The target was an ARM repeat superfamily protein from Pentapetalae.

Target sequence: MLDQRRMKIVEIGGAQELLNMLGSARDERTQKEALKALSALSKSDEAVKALHNGGAISVIKSTPDTFEDAEIGAYKSNLLKRFQDLRYDISS

Starting antibody Fv, with heavy (HC) and light (LC) chains each numbered sequentially: VH: QVQLVQSGAEVKKPGSSVKVSCKASGYTFTYGAFSWVRQAPGQGLEWIGGILAIFDVTNYNAKFQGRVTITVDKSTTTAYMELSSLRSEDTAVYFCARKGVKGLYFGLAVWGQGTTVTVSS VL: DIQMTQSPSSLSASVGDRVTITCKASQSIKPYLAWYQQKPGKAPKFLIYAASNLASGVPDRFSGSGSGTDFTLTISSLQPEDFATYFCQQVLNSVSTFGQGTKLEIK

Predicted starting complex, target first:
């Protein structure tokens, strides 16, 4: 996915919709799908900035880890590393 | 401007399935967030579920979890809602709607005309 | 889930009246509330987002207020085209819920 498409998604509110879906999700399927989409979006530094402004770090951290699905933990860790690499404060 | 045009009315027997289509026109289908909402005769609005089209990420009302599937076909700019194991209380008008753009927590800005689904023996 | 309760369930009013409809959330939804107008046989029409912002093309006789759990839709001078059913919706999370509706009738 090109950075142009990522920024179009941000412009029309898609980044915030993903965060809302993640934050309201009660099931691992929805959590994993939302985290996958956030990971794809986070490949743009500008999209990471928009996600940060939308409160992404808090929502990602509050997503429960599970022992049954290591992918959720991996997506969370990789996303938080993206924020940290761009020098956002990820501490509580 | 986005317009949403839905498939025609359906009459179904209990235990069957229905698949309602929602054809979007306008430049933003691929990036759209779409919801399905139903209204039983004389009743209020009930949110069924939604989809973020670009990522195929879905979220469902727990009441419908397990018997509803929401999909998109990006090549035809069409959203679908399929409801299985129909029963008489599923008789309703089914609407598709698109979330507005701009602002953090927009409502459903554009609505389809509705599809009447009647479930009767 | 966040439950939305509207009051009154119905009301009768005359053209020119000031009308107030309320919506109460079971927990704080901040200002993340939308209002809709629905006429019989039609799809809902988007009126207000974020509790107080008018959607495009909505007359300024409509206004909304509130934050937290208590929200109000006001029509300052009722017009003949305003007789309809009004719904609130919480939009804080993607598992959205609607109020049960308020039917506004002429008389």
């Amino acid at each position: 996915m090109l950075d142009q498409r990522r920024m179009k998604i941000v412009e029309i509110g898609g980044a915030q919709e993903l965060l809302n879906m993640l934050g309201s999700a009660r099931d691992e399927r929805t959590q994993k799908e939302a985290l996958k989409a956030l990971s794809a979006l986070s490949k743009s530094d500008e999209a990471v900035k928009a996600l940060h402004n939308g409160g992404a770090i808090s929502v990602i951290k509050s997503t429960p880890d599970t022992f049954e699905d290591a992918e959720i933990g991996a997506y969370k860790s990789n996303l938080l590393k993206r924020f940290q690499d761009l020098r956002y404060d990820i501490s509580s | 401007q986005v317009q949403l045009v839905q498939s025609g009315a359906e009459v179904k027997k209990p235990g069957s399935s229905v698949k309602v289509s929602c054809k979007a026109s306008g430049y933003t289908f691929t990036y759209g967030a779409f919801s399905w909402v139903r209204q039983a005769p004389g009743q209020g609005l009930e949110w069924i579920g939604g989809i973020l089209a670009i990522f195929d990420v879905t979220n469902y009302n727990a009441k419908f979890q397990g018997r509803v599937t929401i999909t998109v076909d990006k090549s035809t700019t069409t959203a679908y809602m399929e409801l299985s194991s129909l029963r008489s209380e599923d008789t309703a008008v089914y609407f598709c709607a698109r979330k507005g753009v701009k602002g953090l927590y927009f409502g459903l800005a554009v609505w389809g005309q509705g599809t009447t689904v009647t479930v009767s023996s | 889930d966040i439950q939305m309760t509207q009051s009154p369930s119905s009301l009768s009013a005359s053209v020119g009246d000031r009308v107030t409809i309320t919506c109460k959330a079971s927990q704080s939804i901040k200002p993340y509330l939308a209002w809709y107008q629905q006429k019989p046989g039609k799809a809902p029409k988007f009126l207000i987002y974020a509790a107080s912002n008018l959607a495009s093309g909505v007359p300024d006789r409509f206004s909304g207020s509130g934050s937290g759990t208590d929200f109000t839709l006001t029509i300052s001078s009722l017009q003949p085209e305003d007789f309809a059913t009004y719904f609130c919706q919480q939009v804080l999370n993607s598992v959205s819920t609607f109020g049960q509706g308020t039917k506004l009738e002429i008389k």

Nothing here was measured: all structures and outcomes are computed predictions.

## Design 1: HC 55 and LC 93

Binding with HC Phe55Ser and LC Asn93Ser was predicted to worsen sharply relative to the parent, here the starting Fv. In CDR-H2, HC Phe55 had rested against target Met1, Ile9, Leu18 and Ala37, while LC Asn93 in CDR-L3 met target Ser24. The variant could not be placed reliably. A small, polar serine would probably leave that hydrophobic patch uncovered, though either edit could have contributed.

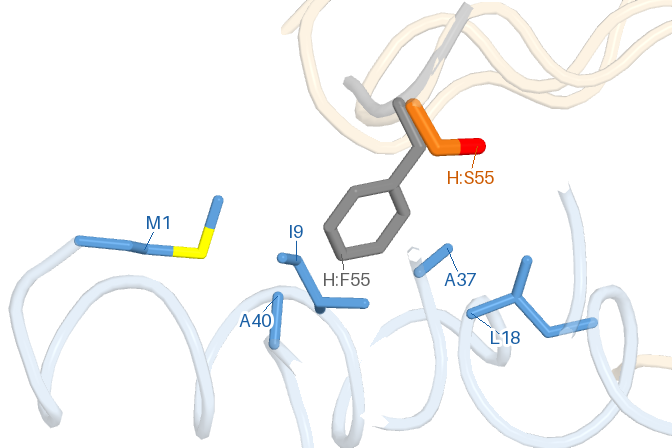
HC Phe55Ser laid onto the parent's pose, with the old side chain gray, the new one orange, and target Met1, Ile9, Leu18, Ala37 and Ala40 blue. Here and below, any dashes link polar atoms that lie close in one sampled model; the discussion ignores those that don't recur across predictions.

## Design 2: HC 58 and LC 95

Following HC Thr58Pro and LC Val95Tyr, the complex showed severely impaired predicted binding. HC Thr58 had hydrogen-bonded to target Arg29, and LC Val95 had only grazed target Ser24. No dependable structure emerged. Proline lacks both a hydroxyl and a backbone NH, which makes it a plausible culprit, but the bulky tyrosine cannot be excluded.

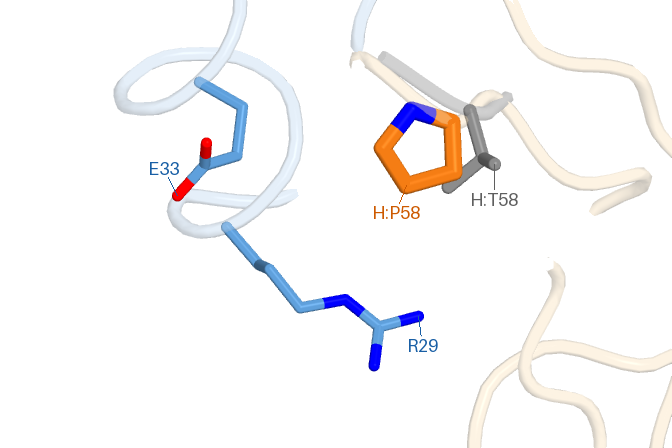
HC Thr58Pro beside target Arg29 and Glu33.

## Design 3: HC 30 and HC 54

Carrying HC Thr30Gln and HC Ile54Phe, the binder was predicted to bind the target more readily. HC Ile54 had contacted only target Ile9, whereas phenylalanine also reached Met1 and Arg5. In CDR-H1, HC 30 went from brushing target Arg5 to having no lasting contact, and HC Ala33 lost touch with target Glu17. The broader aromatic surface seems the likelier source of the gain, although the edits were not separated. Both were carried forward in the new parent.

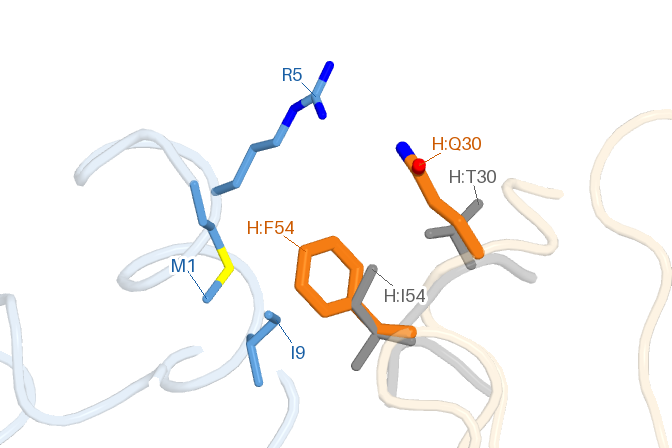
HC Ile54Phe and HC Thr30Gln with target Met1, Arg5 and Ile9.

## Design 4: HC 54 and HC 55

A pair of added hydroxyls, HC Phe54Tyr and HC Phe55Tyr, left predicted binding about as it was. HC Tyr54 kept target Arg5 and Ile9 but lost Met1. HC Tyr55 kept target Ile9, Leu18 and Ala37 and exchanged Leu41 for Ala40. Nearby, HC Val57 gained target Ala34, while HC Leu52 lost Glu17 and HC Thr58 lost a backbone hydrogen bond to Arg29. Retaining both rings apparently preserved enough of the fit, but the parent stayed.

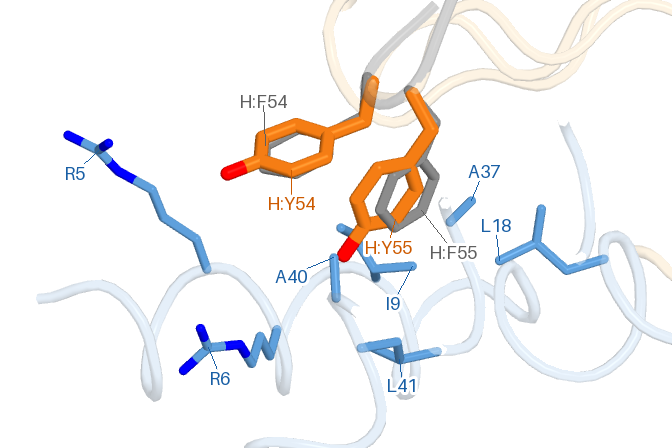
HC Phe54Tyr and HC Phe55Tyr among target Arg5, Ile9, Leu18, Ala37, Ala40 and Leu41.

## Design 5: HC 99 and LC 94

HC Lys99Pro and LC Ser94Ile, within the binding loops, strongly disfavored modelled binding. HC Lys99 in CDR-H3 had formed a salt bridge with target Glu17, and LC Ser94 had sat against target Met21 while hydrogen-bonding to Ser24. The variant's placement was too uncertain to read. Losing the charge, the hydroxyl or both could account for the result.

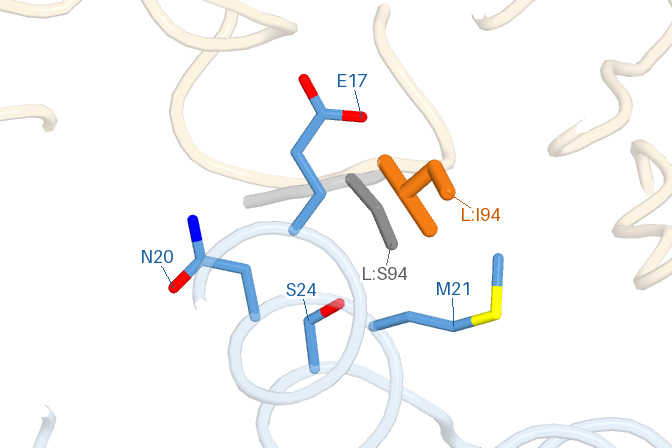
LC Ser94Ile near target Glu17, Asn20, Met21 and Ser24.

## Design 6: HC 102 and LC 94

Binding with HC Lys102His and LC Ser94Arg was computed to be far worse. HC Lys102 in CDR-H3 had made no consistent target contact, so suspicion falls on LC 94, where a long arginine may not fit the space serine occupied beside target Met21 and Ser24. That remains an inference, since the edits came together and gave no trustworthy complex.

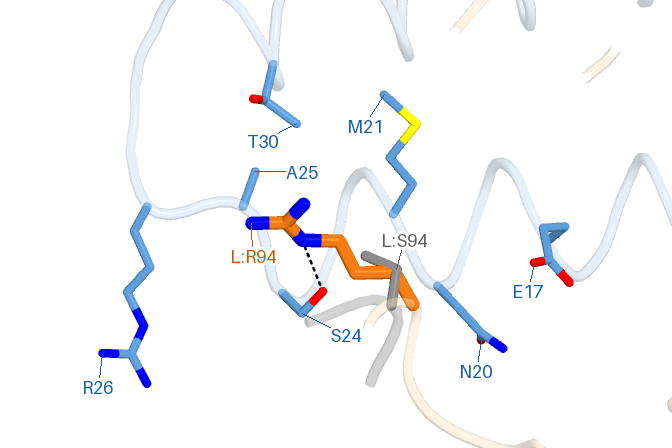
LC Ser94Arg with target residues including Asn20, Met21, Ser24 and Arg26.

## Design 7: HC 54 and LC 92

Following HC Phe54Ile and LC Leu92Phe, the complex showed weaker predicted binding. The restored isoleucine at HC 54 touched target Arg5 and Ile9 but no longer Met1. LC 92 only skimmed target Asn20, whether as leucine or phenylalanine. Because tyrosine at HC 54 had also lost target Met1 without an evident penalty, the missing ring is a better candidate explanation than that particular contact.

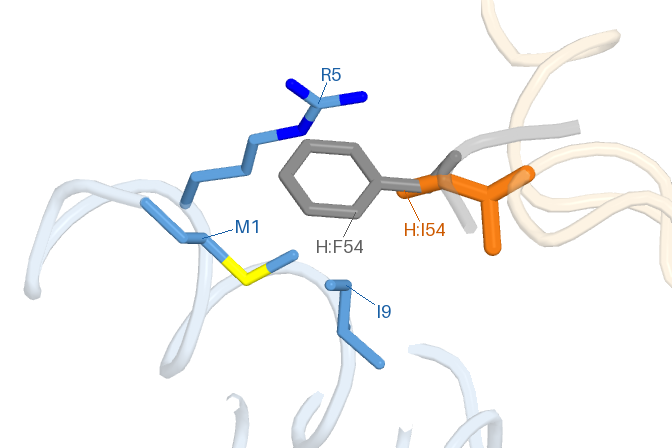
HC Phe54Ile facing target Met1, Arg5 and Ile9.

## Design 8: HC 57

With HC Val57Thr, the binder was expected to bind about as before. This CDR-H2 valine had lain against target Met21 and Glu33. Threonine kept both and added Leu18, while HC Phe55 picked up target Ala40. Threonine shares valine's branched shape, which seemed sufficient in this parent despite the extra polarity. The edit was not adopted.

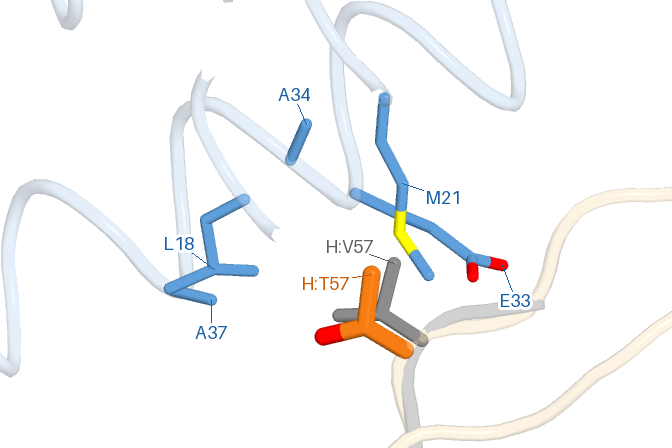
HC Val57Thr amid target Leu18, Met21, Glu33, Ala34 and Ala37.

## Design 9: HC 54

An aromatic-to-aliphatic edit, HC Phe54Leu, weakened predicted binding. Leucine retained target Ile9 but gave up Met1 and Arg5. Elsewhere, HC Thr58 traded a backbone hydrogen bond to target Glu33 for one to Thr30, and HC Tyr60 lost target Arg29. HC Val57 reached target Ala34 and LC Asp1 formed a salt bridge with target Arg26, evidently without compensating. As a lone edit, this gave cleaner support for a ring at HC 54.

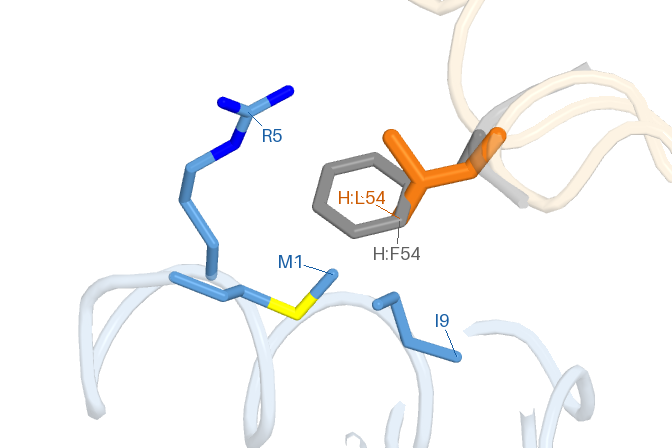
HC Phe54Leu alongside target Met1, Arg5 and Ile9.

## Design 10: HC 55 and HC 57

HC Phe55Met and HC Val57Arg, both within CDR-H2, heavily disfavored predicted binding. HC Phe55 had covered target Ile9, Leu18, Ala37 and Leu41, with HC Val57 next door on Met21 and Glu33. No convincing bound arrangement was found. Flexible methionine may be a poor substitute for the ring, and arginine may be too large for valine's place even with a glutamate nearby.

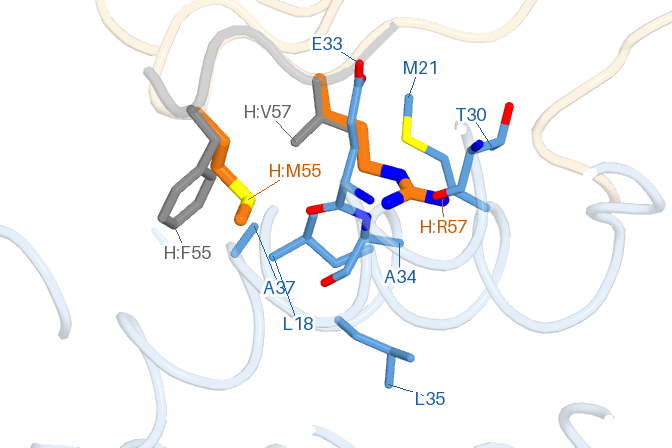
HC Phe55Met and HC Val57Arg laid onto the parent's pose, near target Leu18, Met21, Glu33, Ala34 and Ala37.

## Design 11: HC 57 and LC 94

Binding with HC Val57Leu and LC Ser94Leu worsened greatly in the prediction. HC Leu57 still met target Met21 and Glu33, and LC Leu94 still met Met21, but its hydrogen bond to target Ser24 was gone. HC Thr58 also lost hydrogen bonds to target Arg29 and Glu33. The larger side chains may have kept their nonpolar contacts at the expense of neighboring polar ones, though their separate effects are unknown.

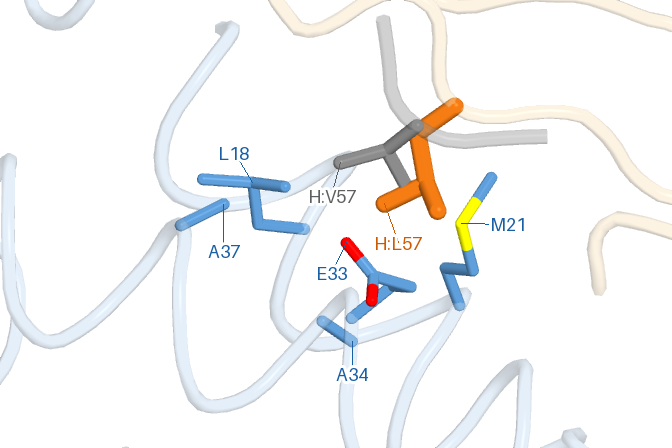
HC Val57Leu with target Leu18, Met21, Glu33, Ala34 and Ala37.

## Design 12: HC 31 and HC 59

Following HC Tyr31Gln and HC Asn59Thr, the complex showed much poorer computed binding. HC Tyr31 in CDR-H1 had spanned target Lys8, Ile9 and Ile12, and HC Asn59 in CDR-H2 had touched target Thr30. The new contacts could not be established. Glutamine probably covers that largely nonpolar helix face less well than a ring, but the threonine may also have mattered.

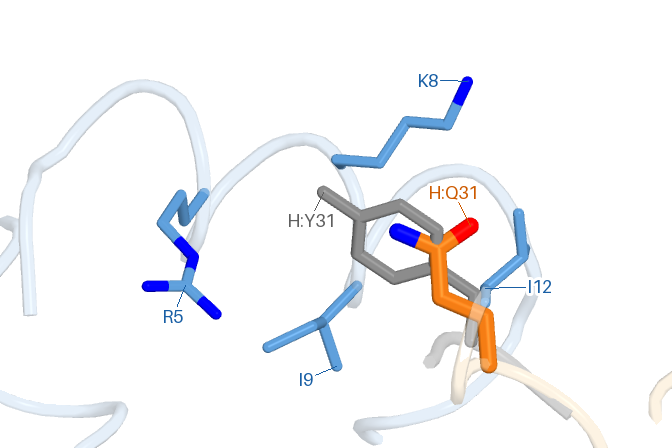
HC Tyr31Gln next to target Arg5, Lys8, Ile9 and Ile12.

## Design 13: HC 33

Given HC Ala33Arg, the binder was predicted to engage the target more readily. The CDR-H1 alanine had no persistent target contact in the parent. Arginine formed a salt bridge with target Glu17 and a hydrogen bond to the backbone of Ile12, suggesting that its reach and positive charge both suited the site. HC Phe54 exchanged target Arg5 for Gly14, HC Phe55 gained Ala40 and HC Leu104 gained Glu17, while HC Asn59 lost Thr30. This design became the parent.

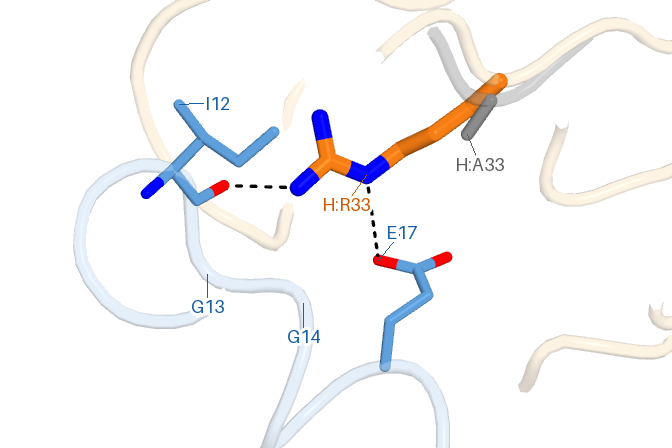
HC Ala33Arg with target Ile12, Gly13, Gly14 and Glu17.

## Design 14: LC 93 and LC 95

Two CDR-L3 edits, LC Asn93Thr and LC Val95Leu, strengthened predicted binding. Both old residues had made only glancing contact with target Ser24. LC Thr93 stayed peripheral, near target Asn20 and Ser24, but LC Leu95 settled against Arg26 in a target loop. HC Phe54 and HC Val57 also gained target Leu18, and HC Leu104 gained Asn20. Leucine's extra length may have helped seat the whole interface, but the credit belongs to the pair, and both entered the parent.

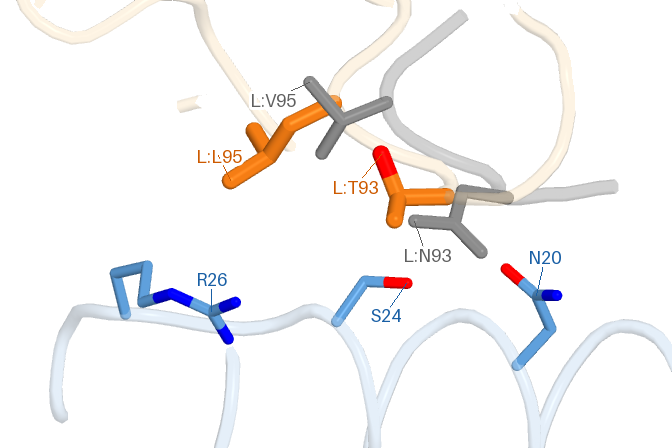
LC Val95Leu and LC Asn93Thr beside target Asn20, Ser24 and Arg26.

## Design 15: HC 57

HC Val57Thr, within CDR-H2 of this updated parent, strongly disfavored predicted binding. Valine now contacted target Leu18, Met21, Glu33 and Ala34, and threonine held only Met21 and Glu33. HC Phe54 lost target Gly14 and Leu18, and HC Leu52 lost Glu17, although HC Tyr105 gained a hydrogen bond to target Asn20. The same edit had been neutral in design 8. Presumably the position had become more enclosed and less tolerant of a hydroxyl, so tolerance in one parent need not transfer to another. Valine stayed.

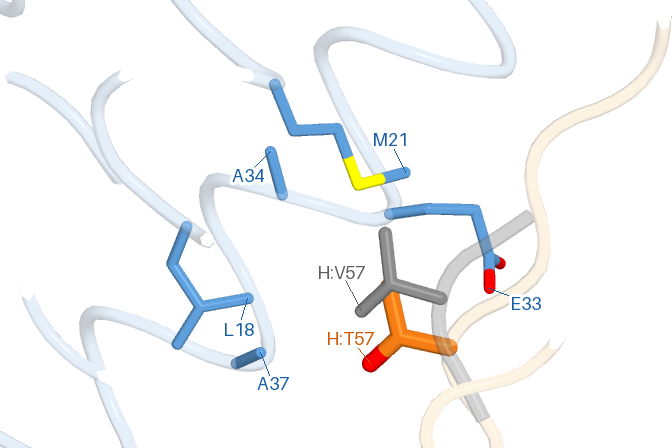
HC Val57Thr shown with target Leu18, Met21, Glu33, Ala34 and Ala37.

## The resulting binder and the target's preferences

Design 14 was the best overall, with far better predicted binding than the start. It carried HC Thr30Gln, HC Ala33Arg, HC Ile54Phe, LC Asn93Thr and LC Val95Leu.

Final sequence: VH: QVQLVQSGAEVKKPGSSVKVSCKASGYTFQYGRFSWVRQAPGQGLEWIGGILAFFDVTNYNAKFQGRVTITVDKSTTTAYMELSSLRSEDTAVYFCARKGVKGLYFGLAVWGQGTTVTVSS VL: DIQMTQSPSSLSASVGDRVTITCKASQSIKPYLAWYQQKPGKAPKFLIYAASNLASGVPDRFSGSGSGTDFTLTISSLQPEDFATYFCQQVLTSLSTFGQGTKLEIK

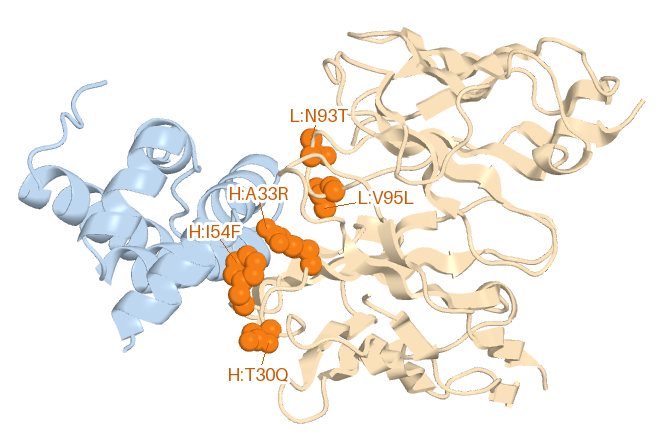
The whole final complex, with the target pale blue, the binder pale orange and side chains that differ from the start as orange spheres.

The predictions favored aromatic cover for the target's nonpolar helix surfaces: HC Tyr31 over Lys8, Ile9 and Ile12, HC Phe54 over Ile9, Gly14 and Leu18, and HC Phe55 over Ile9, Leu18, Ala37, Ala40 and Leu41. Beside them, they favored a compact, nonpolar valine at HC 57.

Around that core, the preferred design paired target Glu17 with positive charges at HC Arg33 and HC Lys99, and hydrogen-bonded HC Thr58 to target Arg29 and Glu33. It kept a small serine at LC 94, against target Met21 and with backbone hydrogen bonds to Asn20 and Ser24, and set LC Leu95 against target Arg26.

The clearest things to avoid, from single edits, were leucine at HC 54 and, in the final interface, threonine at HC 57. Less directly, the predictions for paired edits argued against losing the rings at HC 31 or HC 55, putting proline at HC 58 or HC 99, and enlarging HC 57 or LC 94.